The target, a LAGLIDADG homing endonuclease domain-containing protein from Bacillaceae: MLKSWEAAYVAGIIDGEGTISFKNIDSKGKRNPVIAITSSDLKMLVFIQSLLSGSLSSKKMMISGQPTYIYTIEIKQKETIREALSQIQQFLRADHKKEEVERVLENFSSDSNRNILRPKQPASNMFLMEKAY

The starting binder, a nanobody: EVQLVESGGGLVQAGGSLRLSCVASGITISNRQMAWYRQPPGNERDWVATIFLDETVYADSVKGRFTVSRDNAKNTLYLQMNSLEPEDTATYYCWDNSDNIWGQGTLVTVSS

Here is the predicted structure of the unmutated complex.
């Protein structure tokens, strides 16, 4: 759950620098959305990661003859994307991004209603403690 | 199997120092994104520091006081904590990005 100011910050980054692509192919061959943000500012991306999880990767590039790292965070988990986009939607200001997010969320709404109705704690707590050490 | 085991927590007076260790097994930590998080009592888990390749970055609240480092030969991540304040009281967790593995945590209590 994002605090309002966290959601507004993430929305601003998505408006300006975020991309949503459908490159994540599941085991059934269905293309799923991926949120990606690329920047040379590692600290900013680590902050995003602390809010949304996701995977951080790097690429070394030569810029003006100097090696520089460019970083990308990708959020690929379907439920995480749905929750993040739902919380930031009201703060988006770019029209093309608002429309894109609306379409993504509408697709989740039709699919996820069946999957979300069963969010049980699937394991008893006792076996999680057996993996210590 | 992959494990991260933190140690070095304890009770310390304000202004004191501690060094936390996170020993990894089942993976080699060199060049991986590794991080320290902390969970203050009754609060959500907060990011503290990250090391990725040759870069280190810190939360503003610990910048200048905490240093993250790693010893590749010992496959160990460290967090050196100086000038500790009561607000640093928390359970500290080591995290590996590549496999999304958390350690069990080590408690740090800073008394005033």

Residues are numbered sequentially along each chain, without an antibody numbering scheme. The site combines the target's helical residues L42, K43, V46, Q49 and S50, its loop residue G54, and its strand residues S55, L56, S58, Y69 and Y71.

At the start, the binder's Q33 and N97 hydrogen-bond to the target's Q49, and its W95 rests against the same residue. The binder's W47, T50 and V57 gather around the target's V46, while F52 and L53 reach the strands. Every structure and outcome here is a computed prediction, untested by experiment. Each step changes the best design so far, called the template.

## Step 1: Q33V

True or false: Q33V, in CDR1, weakens predicted binding? False, it strengthens it. The binder's Q33 hydrogen-bonds to the target's Q49 and packs against L56, whereas valine only grazes L56. The pose shifts, bringing the binder's W47 onto the target's S50 and its N97 onto L56, though a salt bridge from its D60 to the target's K43 and some CDR2 packing disappear. The smaller side chain may let its neighbours settle better. This variant becomes the template.

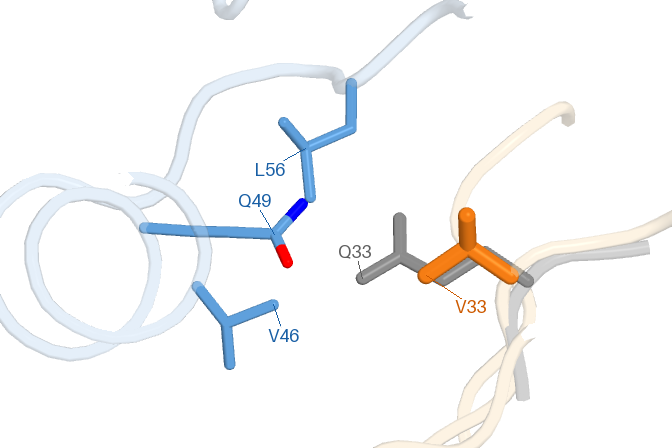
Q33V beside the target's V46, Q49 and L56, with the old side chain gray, the new one orange and target residues blue. The close-ups each come from a single predicted structure, whose polar contacts are dashed; some don't hold up in repeat predictions, and the text doesn't count them.

## Step 2: T50M and N97G

Do T50M in CDR2 and N97G in CDR3 tend to improve or spoil binding? They are predicted to spoil it badly, leaving no reliable pose. In the template, the binder's T50 sits against the target's V46, and N97 hydrogen-bonds to both Q49 and the L56 backbone. Glycine has no side chain to offer, and methionine may crowd V46, but the two effects cannot be separated.

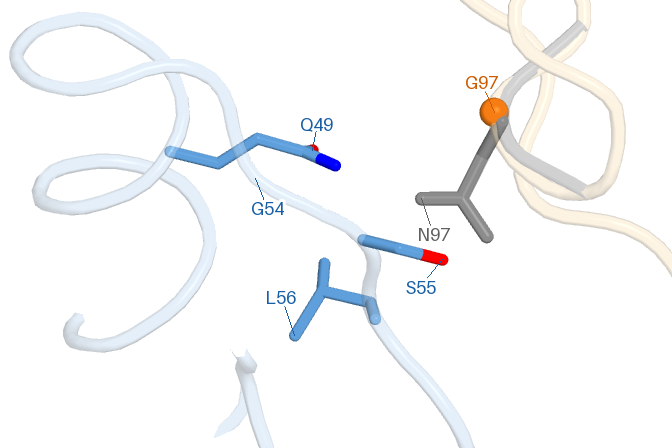
N97G laid onto the template's pose, near the target's Q49, G54, S55 and L56.

## Step 3: V57K

Is V57K likely to make the binder stickier? No, it is predicted to be far less sticky. The binder's V57, in CDR2, nestles against the target's K43 and V46, and with lysine no convincing complex emerges. A plausible reason is that a long, positive side chain replaces a compact hydrophobic one right beside the target's own lysine.

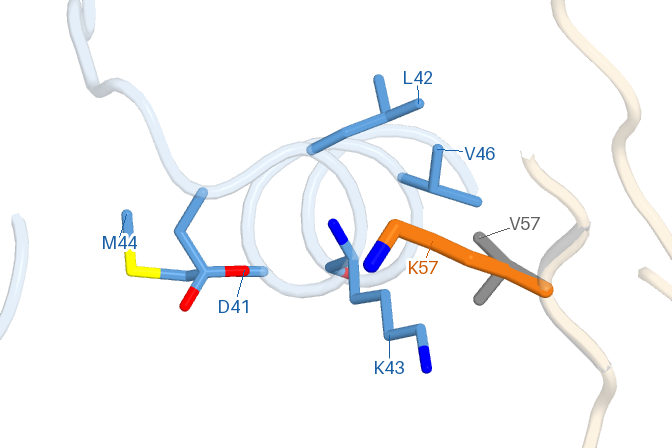
V57K laid onto the template's pose, near the target's L42, K43 and V46.

## Step 4: L53M

Would L53M be a move backward? Yes, predicted binding worsens. Like leucine, methionine at this CDR2 position leans on the target's Y69, but the pose shifts and the binder's N97 stops packing against the target's L56. The flexible chain may brace the binder less well than branched leucine.

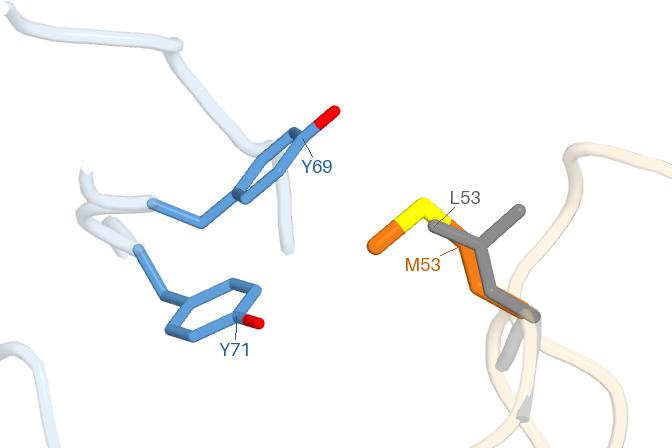
L53M by the target's Y69 and Y71, with the old binder laid onto the new pose.

## Step 5: W95N

Does the W95N variant bind less or more avidly than the template? Much less avidly, by prediction. The binder's W95, in CDR3, lays its broad ring against the target's Q49. Small, polar asparagine cannot supply that surface, which may be why the variant finds no dependable pose.

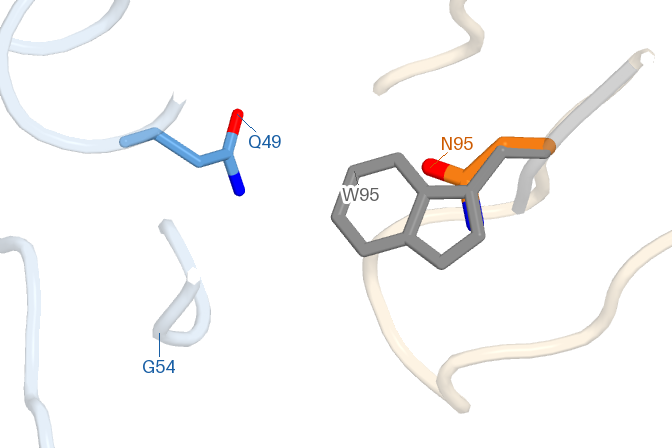
W95N laid onto the template's pose, near the target's Q49 and G54.

## Step 6: N97D and S98K

True or false: N97D with S98K, both in CDR3, makes a weaker binder? True, it is predicted to be weaker. Aspartate keeps the hydrogen bonds to the target's Q49 and L56 backbone, but packs against S55 instead of L56 as the pose shifts. Neither serine nor lysine at binder position 98 holds a steady contact. Placing a charge against this uncharged patch may be costly, though either change could be responsible.

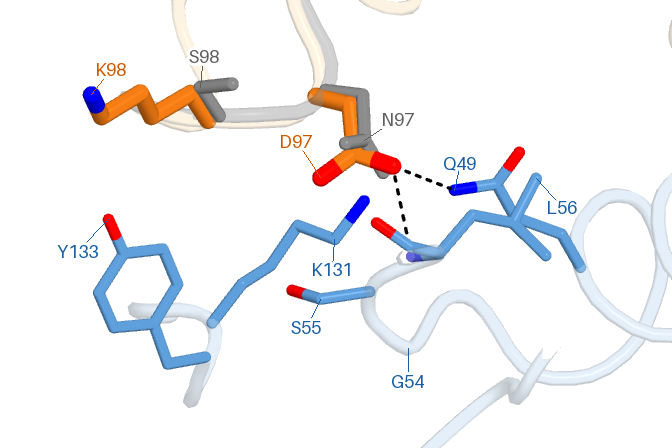
N97D and S98K with the target's Q49, S55, L56, K131 and Y133, the old binder laid onto the new pose.

## Step 7: L53F

Does L53F tend to help or harm binding? In the prediction, it harms it. Phenylalanine lies against the target's Y69 just as leucine does, so the contacts do not explain the loss. Offering one aromatic ring to another is no guarantee of a better fit.

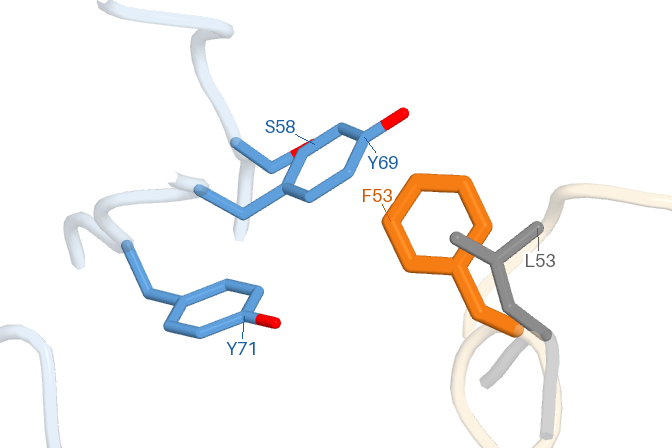
L53F near the target's S58, Y69 and Y71, with the old binder laid onto the new pose.

## Step 8: V33I and T56S

Are V33I and T56S likely to make the binder stickier? Yes, the pair is predicted to be stickier. Isoleucine, one carbon larger than valine, still only brushes the target's L56. In CDR2, the binder's T56 has a faint contact with the target's K43, and serine has no lasting one. These small differences do not explain the gain, and this step alone cannot credit either change. Both enter the template.

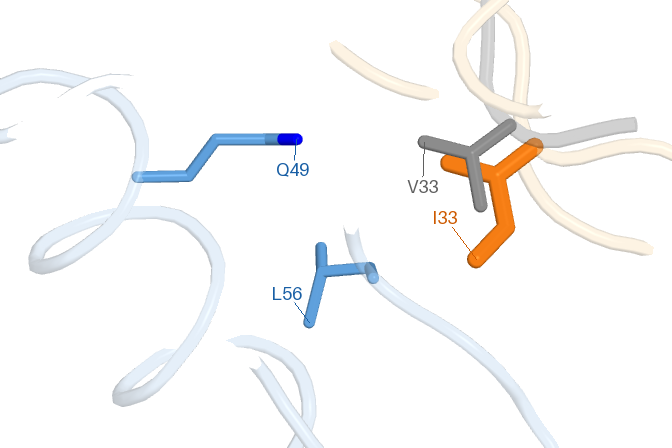
V33I beside the target's Q49 and L56.

## Step 9: F52M and L53T

Would F52M with L53T set the binder back? Yes, predicted binding worsens sharply. The binder's F52 spans the target's L42, S58, Y69 and Y71, while methionine reaches only L42 and Y71. Threonine loses leucine's hold on Y69. In the shifted pose, the binder's D54 hydrogen-bonds to Y69 and its D60 pairs with K43, but these polar gains apparently cannot replace the hydrophobic cover.

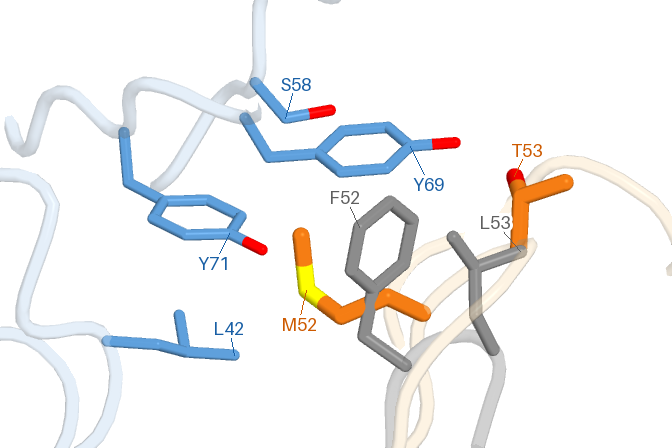
F52M and L53T facing the target's L42, S58, Y69 and Y71.

## Step 10: I33F and E55Q

With I33F and E55Q, does the binder hold on less or more avidly? About equally, the prediction says. Where isoleucine skims the target's L56, phenylalanine packs against L42, L56, S57, S58 and Y71. In CDR2, the binder's E55 rests on the target's L42, while glutamine hydrogen-bonds to Y71 instead. The extra contacts bring no net benefit, or one change offsets the other. The template stays as it is.

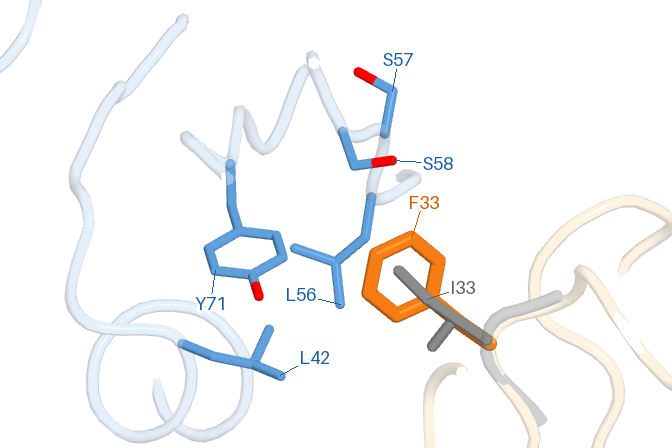
I33F among the target's L42, L56, S57, S58 and Y71.

## Step 11: I33L and N97D

True or false: I33L with N97D lowers predicted affinity? True, and by a lot. Leucine presses more fully on the target's L56, and aspartate again keeps both hydrogen bonds while trading packing on L56 for S55. The binder's F52 leaves the target's Y69 and picks up S57, and the salt bridge between binder D60 and target K43 returns. Both the new charge and the altered F52 fit are possible causes.

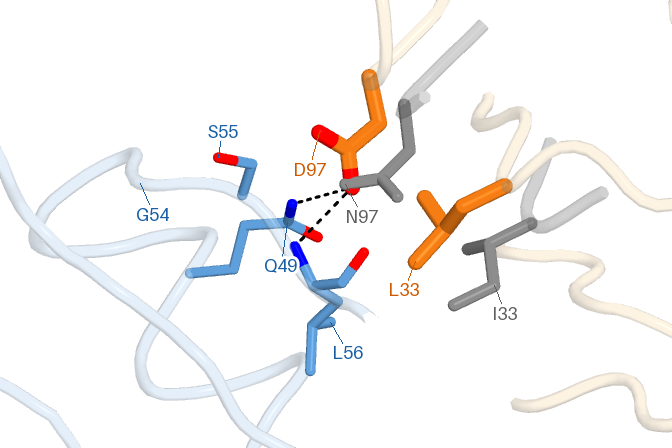
I33L and N97D near the target's Q49, G54, S55 and L56.

## Step 12: L53M and N97F

Do L53M and N97F together improve or spoil binding? They are expected to spoil it severely, and no trustworthy pose appears. L53M, opposite the target's Y69, is already unfavorable alone in step 4. Phenylalanine at binder position 97 adds bulk and cannot form side-chain hydrogen bonds with the target's Q49 or L56 backbone, so both changes may contribute.

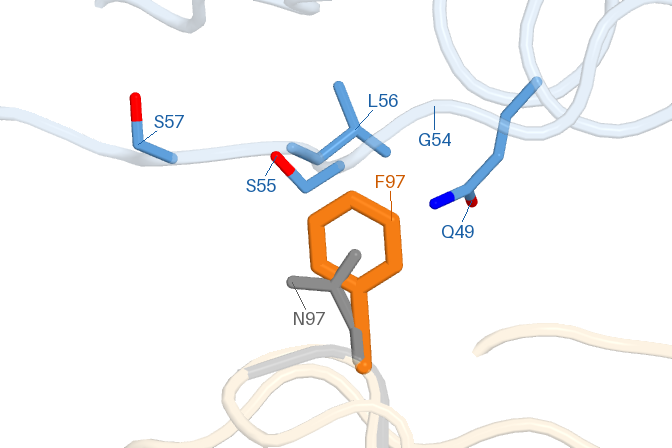
N97F laid onto the template's pose, near the target's Q49, S55, L56 and S57.

## Step 13: W95Y and N97D

Are W95Y and N97D likely to give a stickier binder? No, a far less sticky one is predicted. Tyrosine fails to maintain tryptophan's contact with the target's Q49, and aspartate retains the two hydrogen bonds without packing against L56. The pose moves, and the binder's W47 comes off the target's S50. Hydrogen bonds seem insufficient once the surrounding packing loosens.

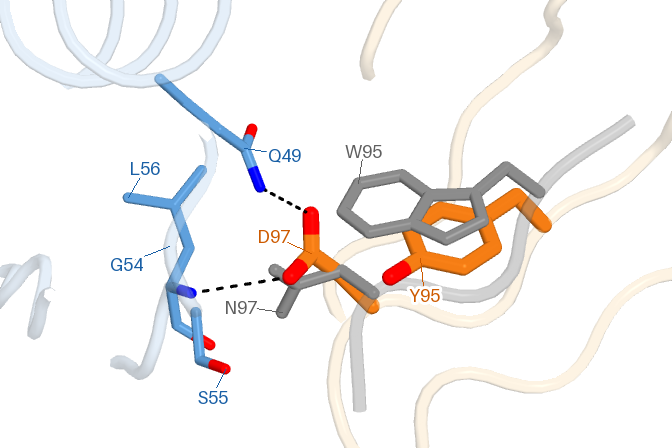
W95Y and N97D near the target's Q49, G54, S55 and L56.

## Step 14: I33V

Would returning to valine with I33V be a move backward? Yes, modelled binding worsens. Valine now makes fuller contact with the target's L56 than isoleucine does, yet the binder's F52 loses the target's Y69. Because the binder's S56 stays in place, this step isolates an advantage for isoleucine, perhaps through its influence on how F52 sits.

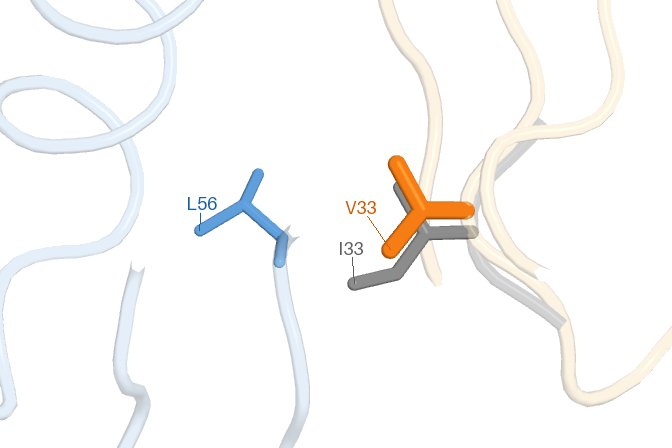
I33V beside the target's L56.

## Step 15: L53E and N97I

Does the variant with L53E and N97I bind less or more avidly? Far less avidly, as computed. Glutamate keeps leucine's packing against the target's Y69 and adds a hydrogen bond to it. Isoleucine touches the target's Q49 and L56 but forfeits both of asparagine's hydrogen bonds. Stranding those polar partners could be the cost, as could putting a charge against Y69.

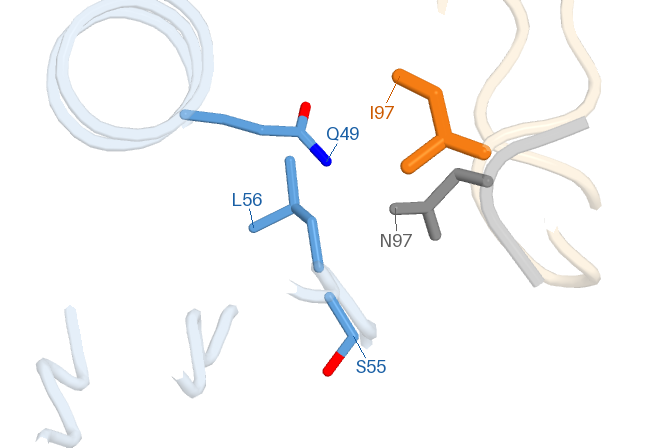
N97I against the target's Q49, S55 and L56.

## Step 16: N97F

True or false: N97F alone weakens the binder? True, predicted binding falls steeply, with no credible pose. This change is therefore enough to produce a loss like that in step 12. The spot between the target's Q49 and L56 backbone seems to need a small, neutral hydrogen-bonding group, which a phenyl ring cannot provide.

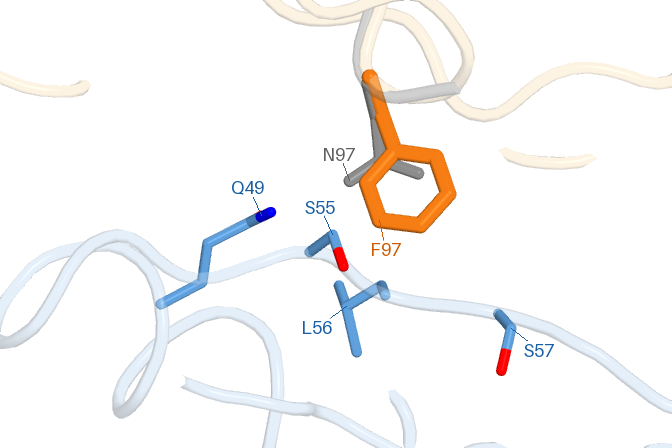
N97F on the template's pose, with the target's Q49, S55, L56 and S57.

## Step 17: I33A and W95F

Do I33A and W95F tend to improve or spoil binding? They spoil it greatly in the prediction. Phenylalanine scarcely reaches the target's Q49, where tryptophan packs well. The pose shifts, alanine meets the target's L56, and the binder's F52 exchanges the target's Y69 for L56 and S57. The binder's E55 gains a hydrogen bond to Y71, but shrinking two side chains may remove too much support.

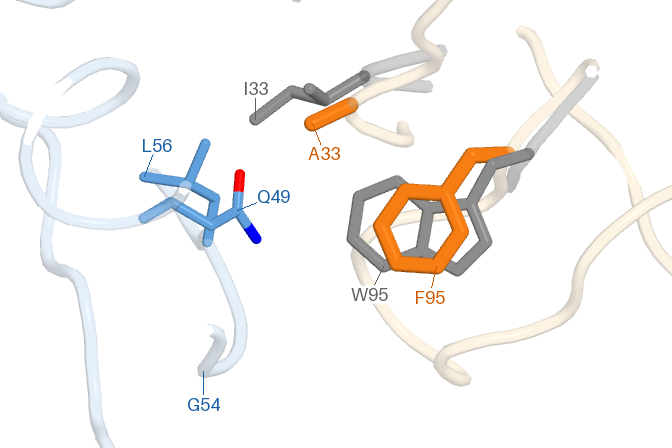
I33A and W95F near the target's Q49, G54 and L56.

## Step 18: I33N and V57L

Are I33N and V57L likely to increase stickiness? No, they are predicted to reduce it heavily. Asparagine only skims the target's Q49 and L56, while leucine keeps valine's contacts with K43 and V46 and adds L42. The pose shifts, and the binder's F52 again gives up the target's Y69 and gains S57. Either the polar group or the added bulk could be unsettling the fit.

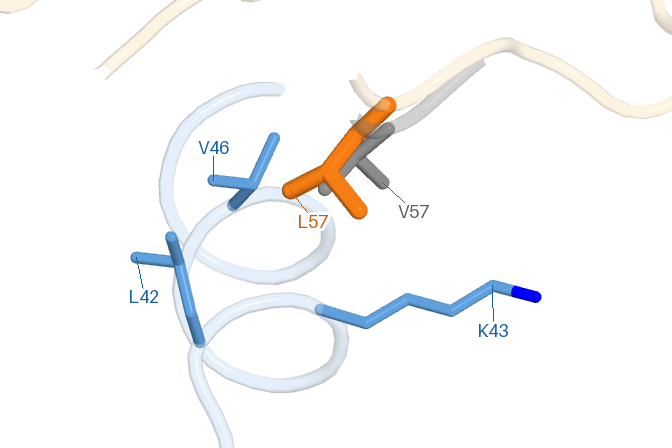
V57L against the target's L42, K43 and V46.

## The resulting design

The best design is the template from step 8, which differs from the start by Q33I and T56S. It is predicted to bind far better than the starting nanobody, with moderate confidence in the modelled interface.

Its sequence: EVQLVESGGGLVQAGGSLRLSCVASGITISNRIMAWYRQPPGNERDWVATIFLDESVYADSVKGRFTVSRDNAKNTLYLQMNSLEPEDTATYYCWDNSDNIWGQGTLVTVSS

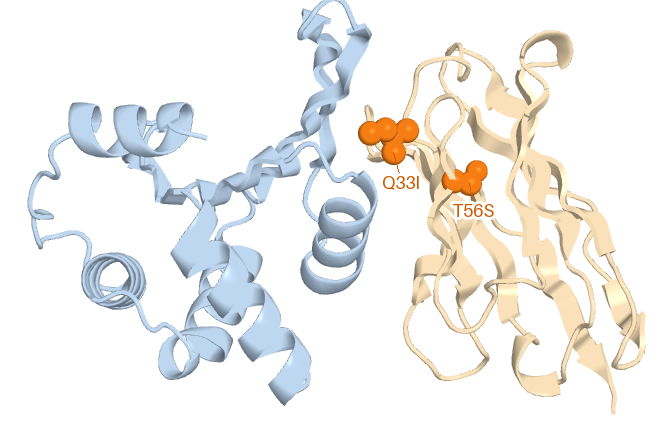
The whole final complex, with the target pale blue, the binder pale orange and the side chains that differ from the start as orange spheres.

## What does this target want from a binder?

Around the target's Q49 and L56, the predictions favor tryptophan at binder position 95 for broad packing, and asparagine at 97 for hydrogen bonds to Q49 and the L56 backbone. Every variant replacing either fares worse, although many carry a second change.

Across the target's L42, S58, Y69 and Y71, they favor hydrophobic cover from the binder's F52 and L53, with leucine preferred to methionine or phenylalanine at 53. Several weaker variants share a loss of contact between F52 and Y69. Along the target's helical face, the favored design keeps the binder's W47, T50 and compact V57 against V46, with E55 on L42.

At binder position 33, the predictions favor a hydrophobic side chain: valine beats glutamine, and isoleucine beats valine despite hardly touching the target. They argue against lysine at 57 beside the target's K43, against charge or bulk at 97, and against shrinking 95. An added contact or salt bridge is not enough to make a design better here, especially when it comes at the expense of existing packing.